Scientist: An arginine sits in a loop at this site, offering a positive charge at the tip of a long, greasy stem. It belongs to our target, a LytTR family DNA-binding domain-containing protein from an unclassified Paenibacillus, possibly just one domain of it.

The target sequence is: MDHIVVTNDIHATGGLILVKVDEILYFKSRMEKMHIKIVTSTADFDAMGSIKYWIDMMNNSGHRFKLIDRGTVVNVSKIAGINEREKTLMFAGRNTGNECTIAFHRYRQVRDELLELNNRICVI

The starting 90-residue minibinder is: NEKPAKKDVKDLKERLKALIKYAKKHPEYVDKKIKKNLKKLKKLVAKVVKLFKKGKGGSEEFYKLVDEAWETIFDILYNFDIQVIKLKQQ

Structure prediction before any mutation:
Amino acid sequence: MDHIVVTNDIHATGGLILVKVDEILYFKSRMEKMHIKIVTSTADFDAMGSIKYWIDMMNNSGHRFKLIDRGTVVNVSKIAGINEREKTLMFAGRNTGNECTIAFHRYRQVRDELLELNNRICVI
Amino acid sequence: NEKPAKKDVKDLKERLKALIKYAKKHPEYVDKKIKKNLKKLKKLVAKVVKLFKKGKGGSEEFYKLVDEAWETIFDILYNFDIQVIKLKQQ
């Protein structure tokens, strides 16, 4: 079981926190701060490093993380659904709103790649 | 088409500014590869802005440049990660 080390905020006030990779729903790039927000079903965390570094680390460890937009990477195994009209991803147990929107100009390509990687995704 | 393209231009400009600011704040992390990629990114963003101003936001040429600009951004961020690791191992 793979874990990562994160913090509960950008100032690391809570110290080291271990998060199971299987609990991660998606990462989001923090455009001004050179780190990422890590979103799980229960809480959000921060980690240092670039989104490319995190994608490569996760996928080279045998996980399936996919860039869906310029700043959003999703754990493909955690996707429950795709909203066709809004072009957004949905996860069981957490309302993510518009946080996981597939890039409009690549929507069909990304959707088809996600469905190939996870045949349990419901398109609605 | 024009609304998503306007957001793409805004996002690229904001990320470029942030990367330049970070490079100025941390000159110790900036190597030759980062300098080269920042120069490349400035040129790409300028081309994206020019196409948008010509009313070509949403065109195939526009999105090809936008995608290349984002790949360059991700390369710069990755190269910064490498430099941070190297300096912390000294």

Colleague: The complexes and the effects on binding are all computed, not measured. Every substitution is in the binder, which starts out with no reliably predicted position on the target.

Scientist: What does F74D/Y78F do, in helix 3?

Colleague: Predicted affinity is about the same. One ring becomes an acid and another loses its hydroxyl, but the pose stays uncertain, so no contacts can be assigned. We keep the starting design.

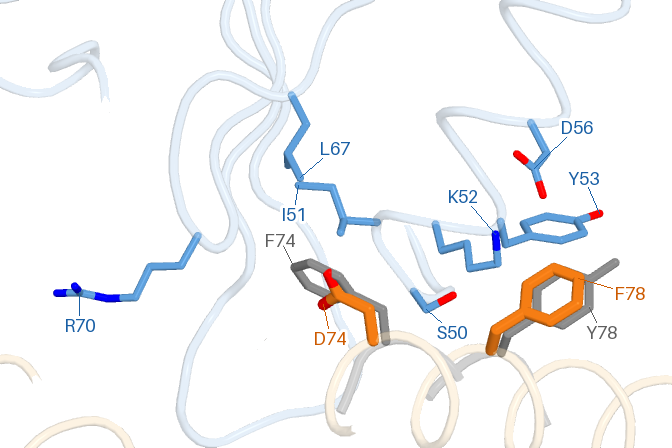
F74D/Y78F near target S50, I51, K52, Y53, L67 and R70, with old side chains gray, new ones orange and target residues blue. In every panel, a dashed line is a polar contact in that particular model; the text counts only contacts that most of the models share.

Scientist: And D11Y/L19M, in helix 1?

Colleague: That is predicted to impair binding and is dropped. It trades an acid for a ring and a branched side chain for a flexible one. Without a dependable pose, I can't blame either.

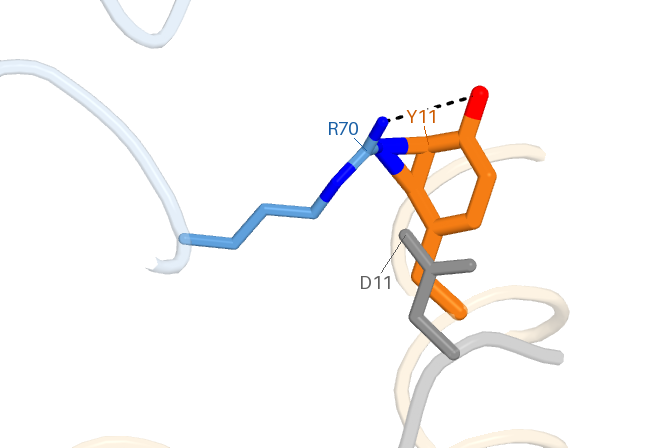
D11Y with target R70.

Scientist: What about P4V, near the start of that helix?

Colleague: Predicted binding hardly changes. Replacing proline frees the backbone, but the binder still has no settled position, and proline stays.

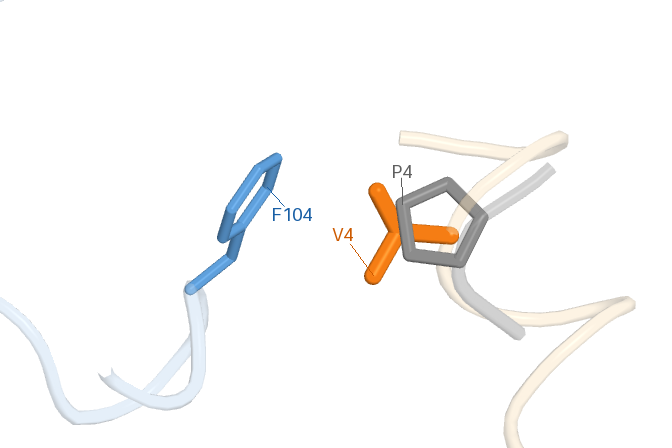
P4V with target F104.

Scientist: Suppose both helices get an asparagine, with D11N/L77N.

Colleague: That variant is a poorer predicted binder, so it is set aside. A charge and a hydrophobic side chain go together, and there are no trustworthy contacts to separate their effects.

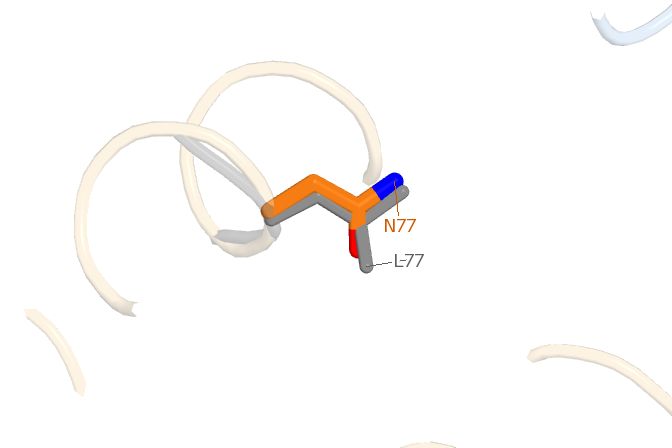
L77N, with the old binder overlaid on the new pose and no target residue close enough to draw.

Scientist: How does R15E/D75E fare?

Colleague: Predicted affinity stays level. Reversing a charge in helix 1 and lengthening an acid in helix 3 leaves the pose unresolved. Neither is kept.

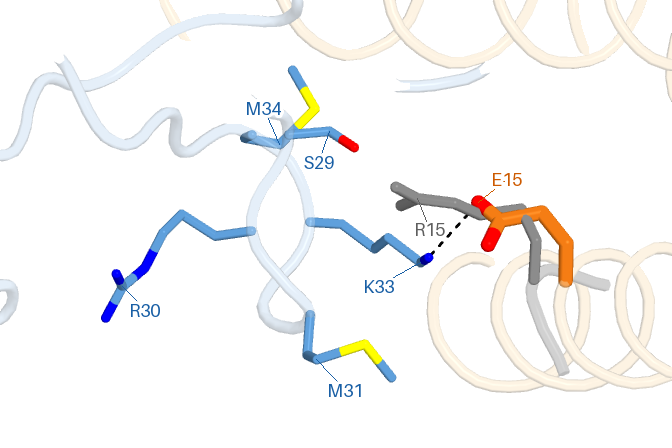
R15E with target S29, R30, M31, K33 and M34.

Scientist: And D81S, late in helix 3?

Colleague: Predicted affinity is lower, so aspartate stays. Serine is smaller and uncharged, but I have no reliable interface to show why that matters.

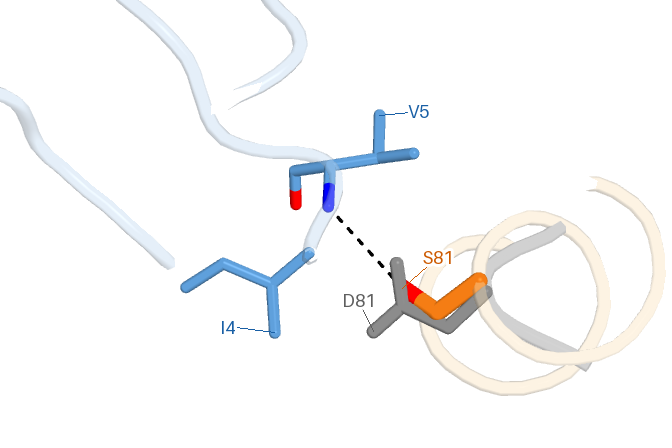
D81S with target I4 and V5, the old binder overlaid on the new pose.

Scientist: What happens with D67S/D75K?

Colleague: It is predicted to impair binding. Helix 3 loses two acids and gains a base, a considerable shift in charge, though the uncertain pose offers no explanation. We discard the pair.

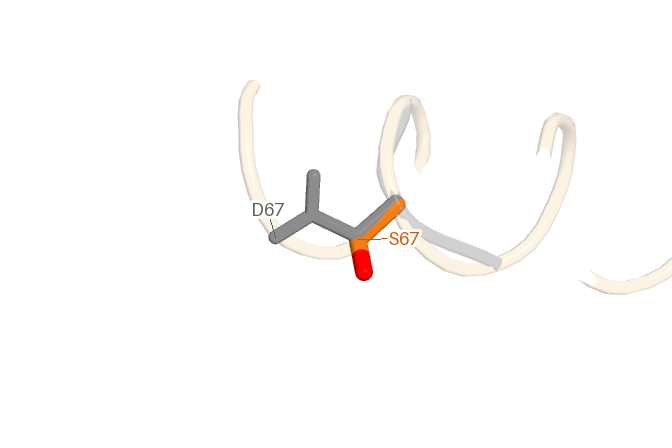
D67S, with the old binder overlaid on the new pose and no target residue near enough to show.

Scientist: And R15M/Y63Q?

Colleague: This is a poorer predicted binder than the start and is not kept. It removes a positive charge from helix 1 and a ring from helix 3, and I can't tell which matters.

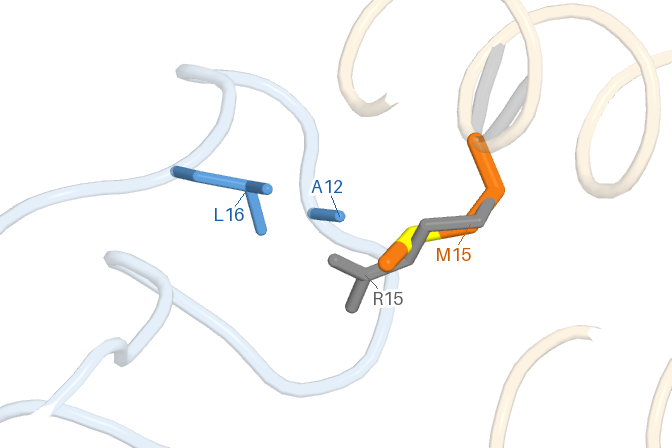
R15M with target A12 and L16, the old binder overlaid on the new pose.

Scientist: What does Y22H do in helix 1?

Colleague: Predicted binding is essentially unchanged. The smaller, more polar ring brings no clear pose, so tyrosine remains.

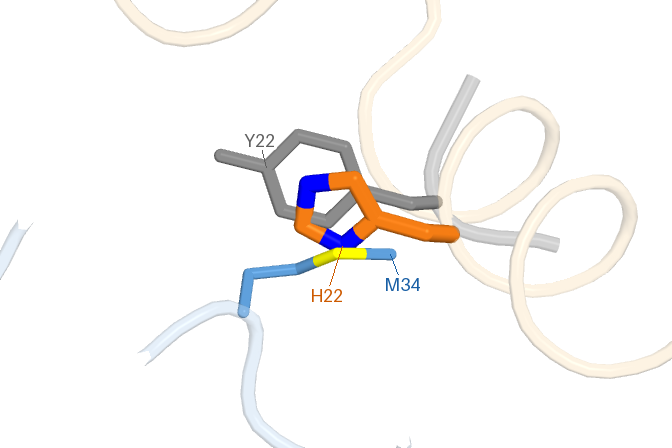
Y22H with target M34.

Scientist: What about D67S by itself?

Colleague: Predicted affinity is lower, and it is dropped. So the earlier pair's loss need not involve D75K. The aspartate seems useful, although no dependable contact shows why.

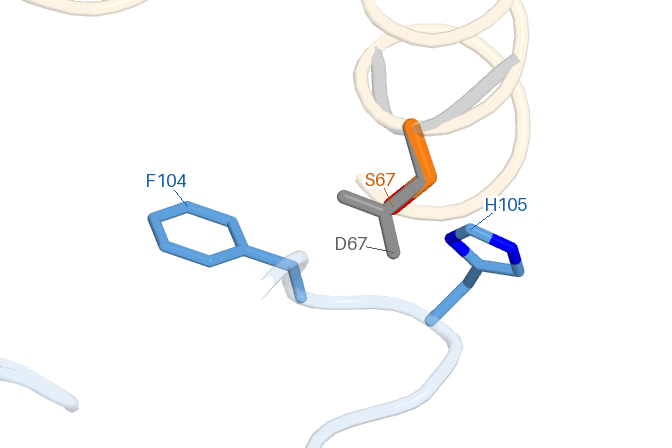
D67S with target F104 and H105, the old binder overlaid on the new pose.

Scientist: And next door, V66L?

Colleague: It makes little difference to predicted binding. A slightly larger hydrophobic side chain leaves the placement uncertain, and the start is still the best design so far.

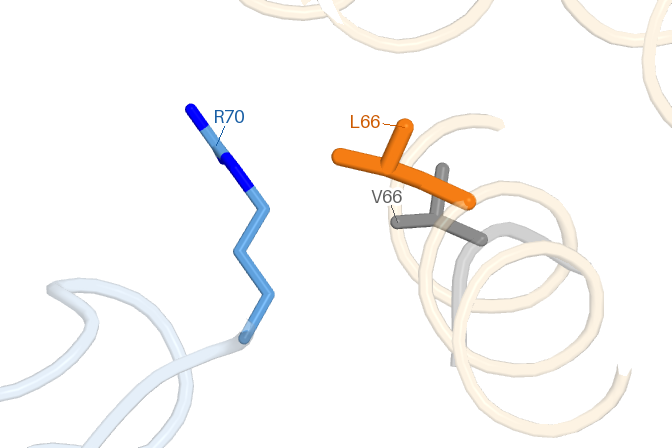
V66L with target R70.

Scientist: What does L77E do, further along helix 3?

Colleague: It is predicted to improve binding, and we carry it forward. The binder now has a credible pose, with its E77 lying against target M34, in a loop. Glutamate's methylenes can touch a methionine while its charge stays in water. That may contribute, but it doesn't explain the advantage over leucine.

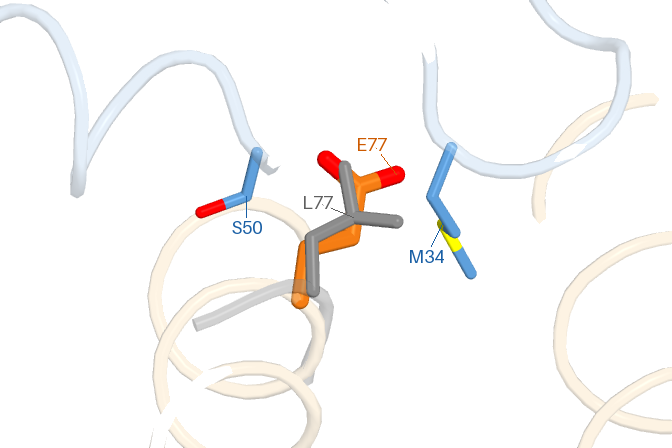
L77E with target M34 and S50.

Scientist: Building on that, what about A18F in helix 1?

Colleague: Predicted affinity is higher, making this the best design so far. The alanine only grazes target M31, whereas phenylalanine rests against target E32, K33 and M34. Binder R15 also gives up a hydrogen bond to target S29 and its packing against M31, and instead bonds to the target backbone at R30 and M31. The ring probably fills space along this loop that a methyl group cannot reach.

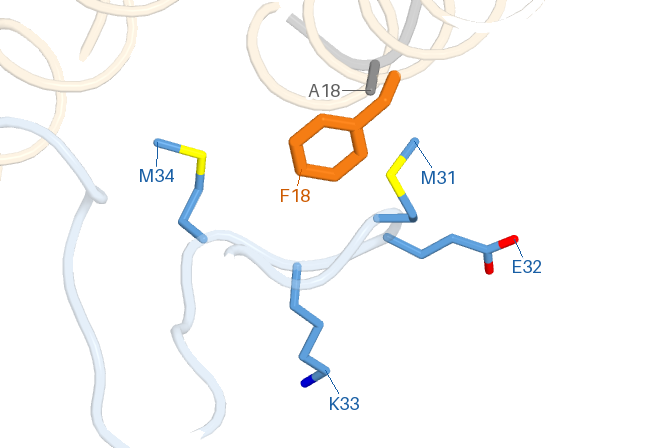
A18F with target M31, E32, K33 and M34.

Scientist: And W70F, in helix 3?

Colleague: Predicted affinity holds about steady. Either ring lies against the target's loop arginine, R70, and binder R15 regains contact with target M31. Aromatic faces suit arginine, and the smaller one seems sufficient. With no gain, tryptophan stays.

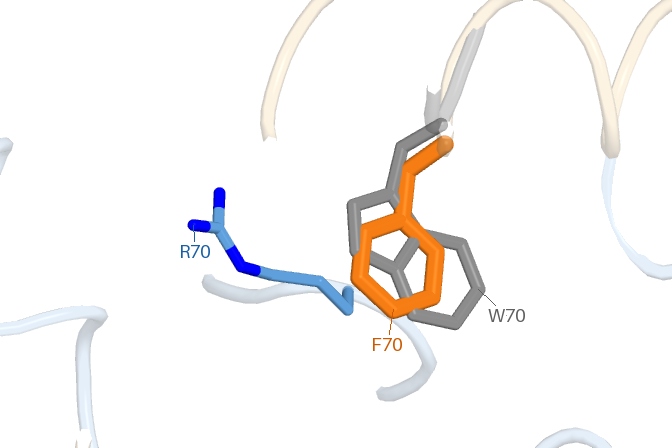
Binder W70F with target R70.

Scientist: How about F74Y/D81T?

Colleague: That is a better predicted binder, and both are kept. Binder Y74 retains the phenylalanine's contacts with target I51, K52 and L67 but leaves target R70. Binder T81, like the aspartate, touches target G49 and Y53 and hydrogen-bonds to the S50 backbone, though it loses the packing and the other hydrogen bond with S50.

Scientist: Then where does the gain come from?

Colleague: Possibly from a better fit elsewhere. Binder D11 now sits against target R70, binder I82 against target Y53, and binder V84 against target M48. Neither substitution can be credited alone.

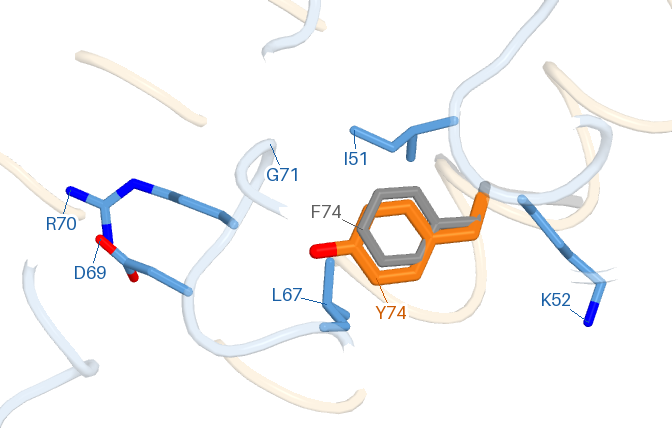
F74Y with target I51, K52, L67, D69 and R70.

Scientist: What does Y63W/Y74R do?

Colleague: It is predicted to improve binding and becomes the best design so far. Binder W63 lies against target H105, as the tyrosine does. Binder R74 keeps contact with target I51 and L67, leaves K52, and adds a hydrogen bond to the target backbone at R70. Binder D75 also gains a salt bridge with target K52. Arginine's stem and polar tip plausibly suit this mixed pocket, but the larger ring at 63 could contribute too.

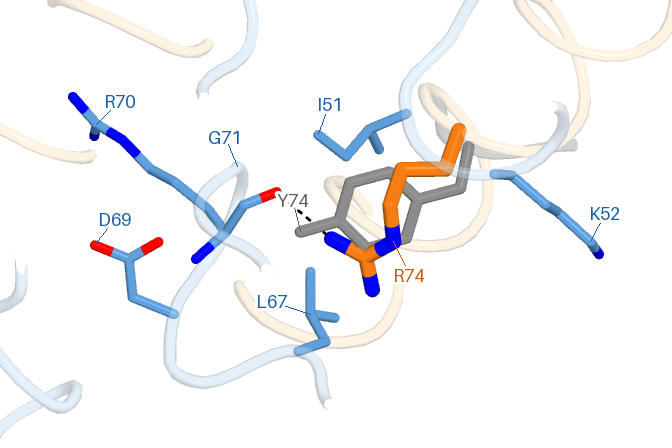
Y74R with target I51, K52, L67, D69 and R70.

Scientist: And D8E/D75S, one in each of those helices?

Colleague: Predicted affinity is about the same, so neither is adopted. Either acid at binder position 8 forms a salt bridge with target R70. Serine at 75 loses the bridge to target K52 and has no lasting partner, while binder W63 picks up target F104. That bridge may be dispensable, or the other changes may offset its loss.

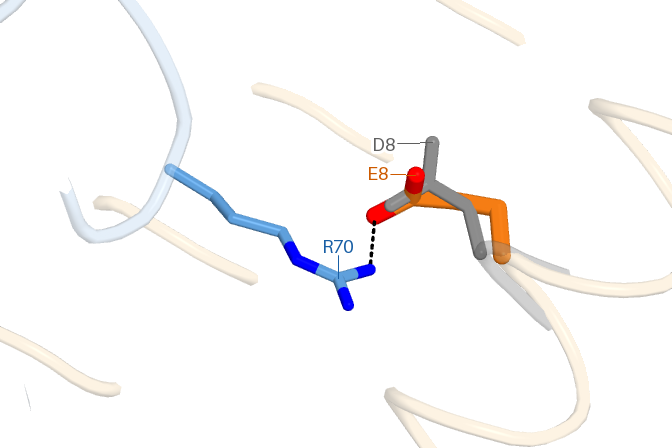
D8E with target R70.

Scientist: What about R74W/I85W in helix 3?

Colleague: Predicted affinity is far lower, and the pair is discarded. Binder W74 keeps target L67 and the backbone bond to R70, but trades I51 for packing against K52 and R70. Binder W85 loses the isoleucine's contact with target Y53 and finds no stable replacement. The salt bridge from binder D75 to target K52 goes too, as does the hydrogen bond from binder Y78's backbone to target S50. The two bulky rings may unseat the helix, though either could be responsible.

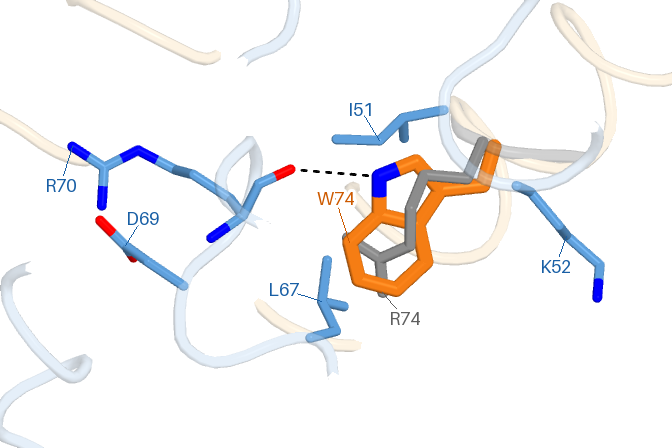
R74W with target I51, K52, L67, D69 and R70.

Scientist: And L16F, in helix 1?

Colleague: Predicted binding is much the same. Neither side chain consistently touches the target, so the ring has little to offer there. Binder R74 loses contact with target I51, with no evident cost. Leucine stays.

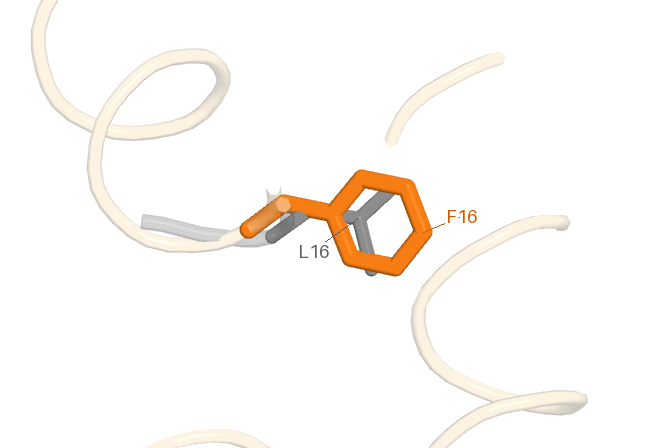
L16F, with no target residue close enough to draw.

Scientist: Which design is best overall?

Colleague: The one carrying A18F/Y63W/F74R/L77E/D81T. It is a far better predicted binder than the start, with a confidently modelled interface.

Its sequence is: NEKPAKKDVKDLKERLKFLIKYAKKHPEYVDKKIKKNLKKLKKLVAKVVKLFKKGKGGSEEFWKLVDEAWETIRDIEYNFTIQVIKLKQQ

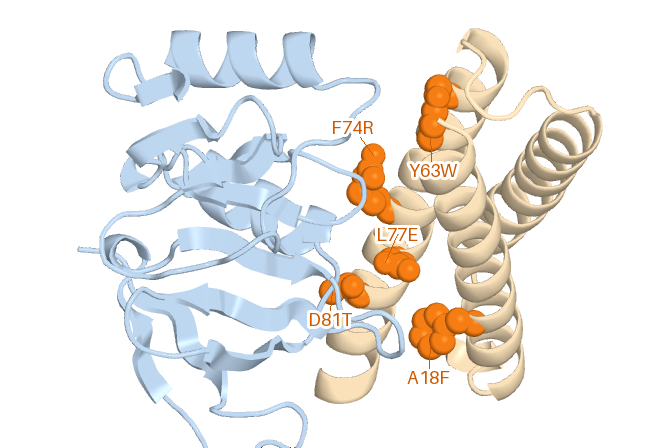
The whole final complex, with the target pale blue, the binder pale orange and side chains that differ from the start as orange spheres.

Scientist: So what does this target want from a binder?

Colleague: The predictions favor acids and a ring around target R70. Binder D8 and D11 form salt bridges with it, and binder W70 lies against it. Glutamate at 8 and phenylalanine at 70 appear tolerated. Binder K7 puts a like charge nearby, a possible liability that no variant tests.

Along the target loop from R30 to M34, they favor a ring at binder position 18 and backbone hydrogen bonds from binder R15. Binder F18, Y22, E77 and F80 surround target M34, and glutamate is preferred to leucine at 77. At target H105, binder W63 supplies a ring and binder D67 a hydrogen bond.

Helix 3 carries the rest. Binder R74 offers a stem for target I51 and L67 and a donor for the R70 backbone, while binder D75 pairs with target K52. Binder Y78, T81, I82 and I85 cover target Y53, with Y78 and T81 also hydrogen-bonding to target S50, and binder V84 meets target M48.

Scientist: And what should a designer avoid?

Colleague: The predictions disfavor serine at binder position 67 or 81, and paired substitutions that remove binder D11, though those results come from uncertain poses. Above all, they disfavor tryptophans at 74 and 85 together, where the modelled fit is best with a flexible arginine and a compact hydrophobic side chain.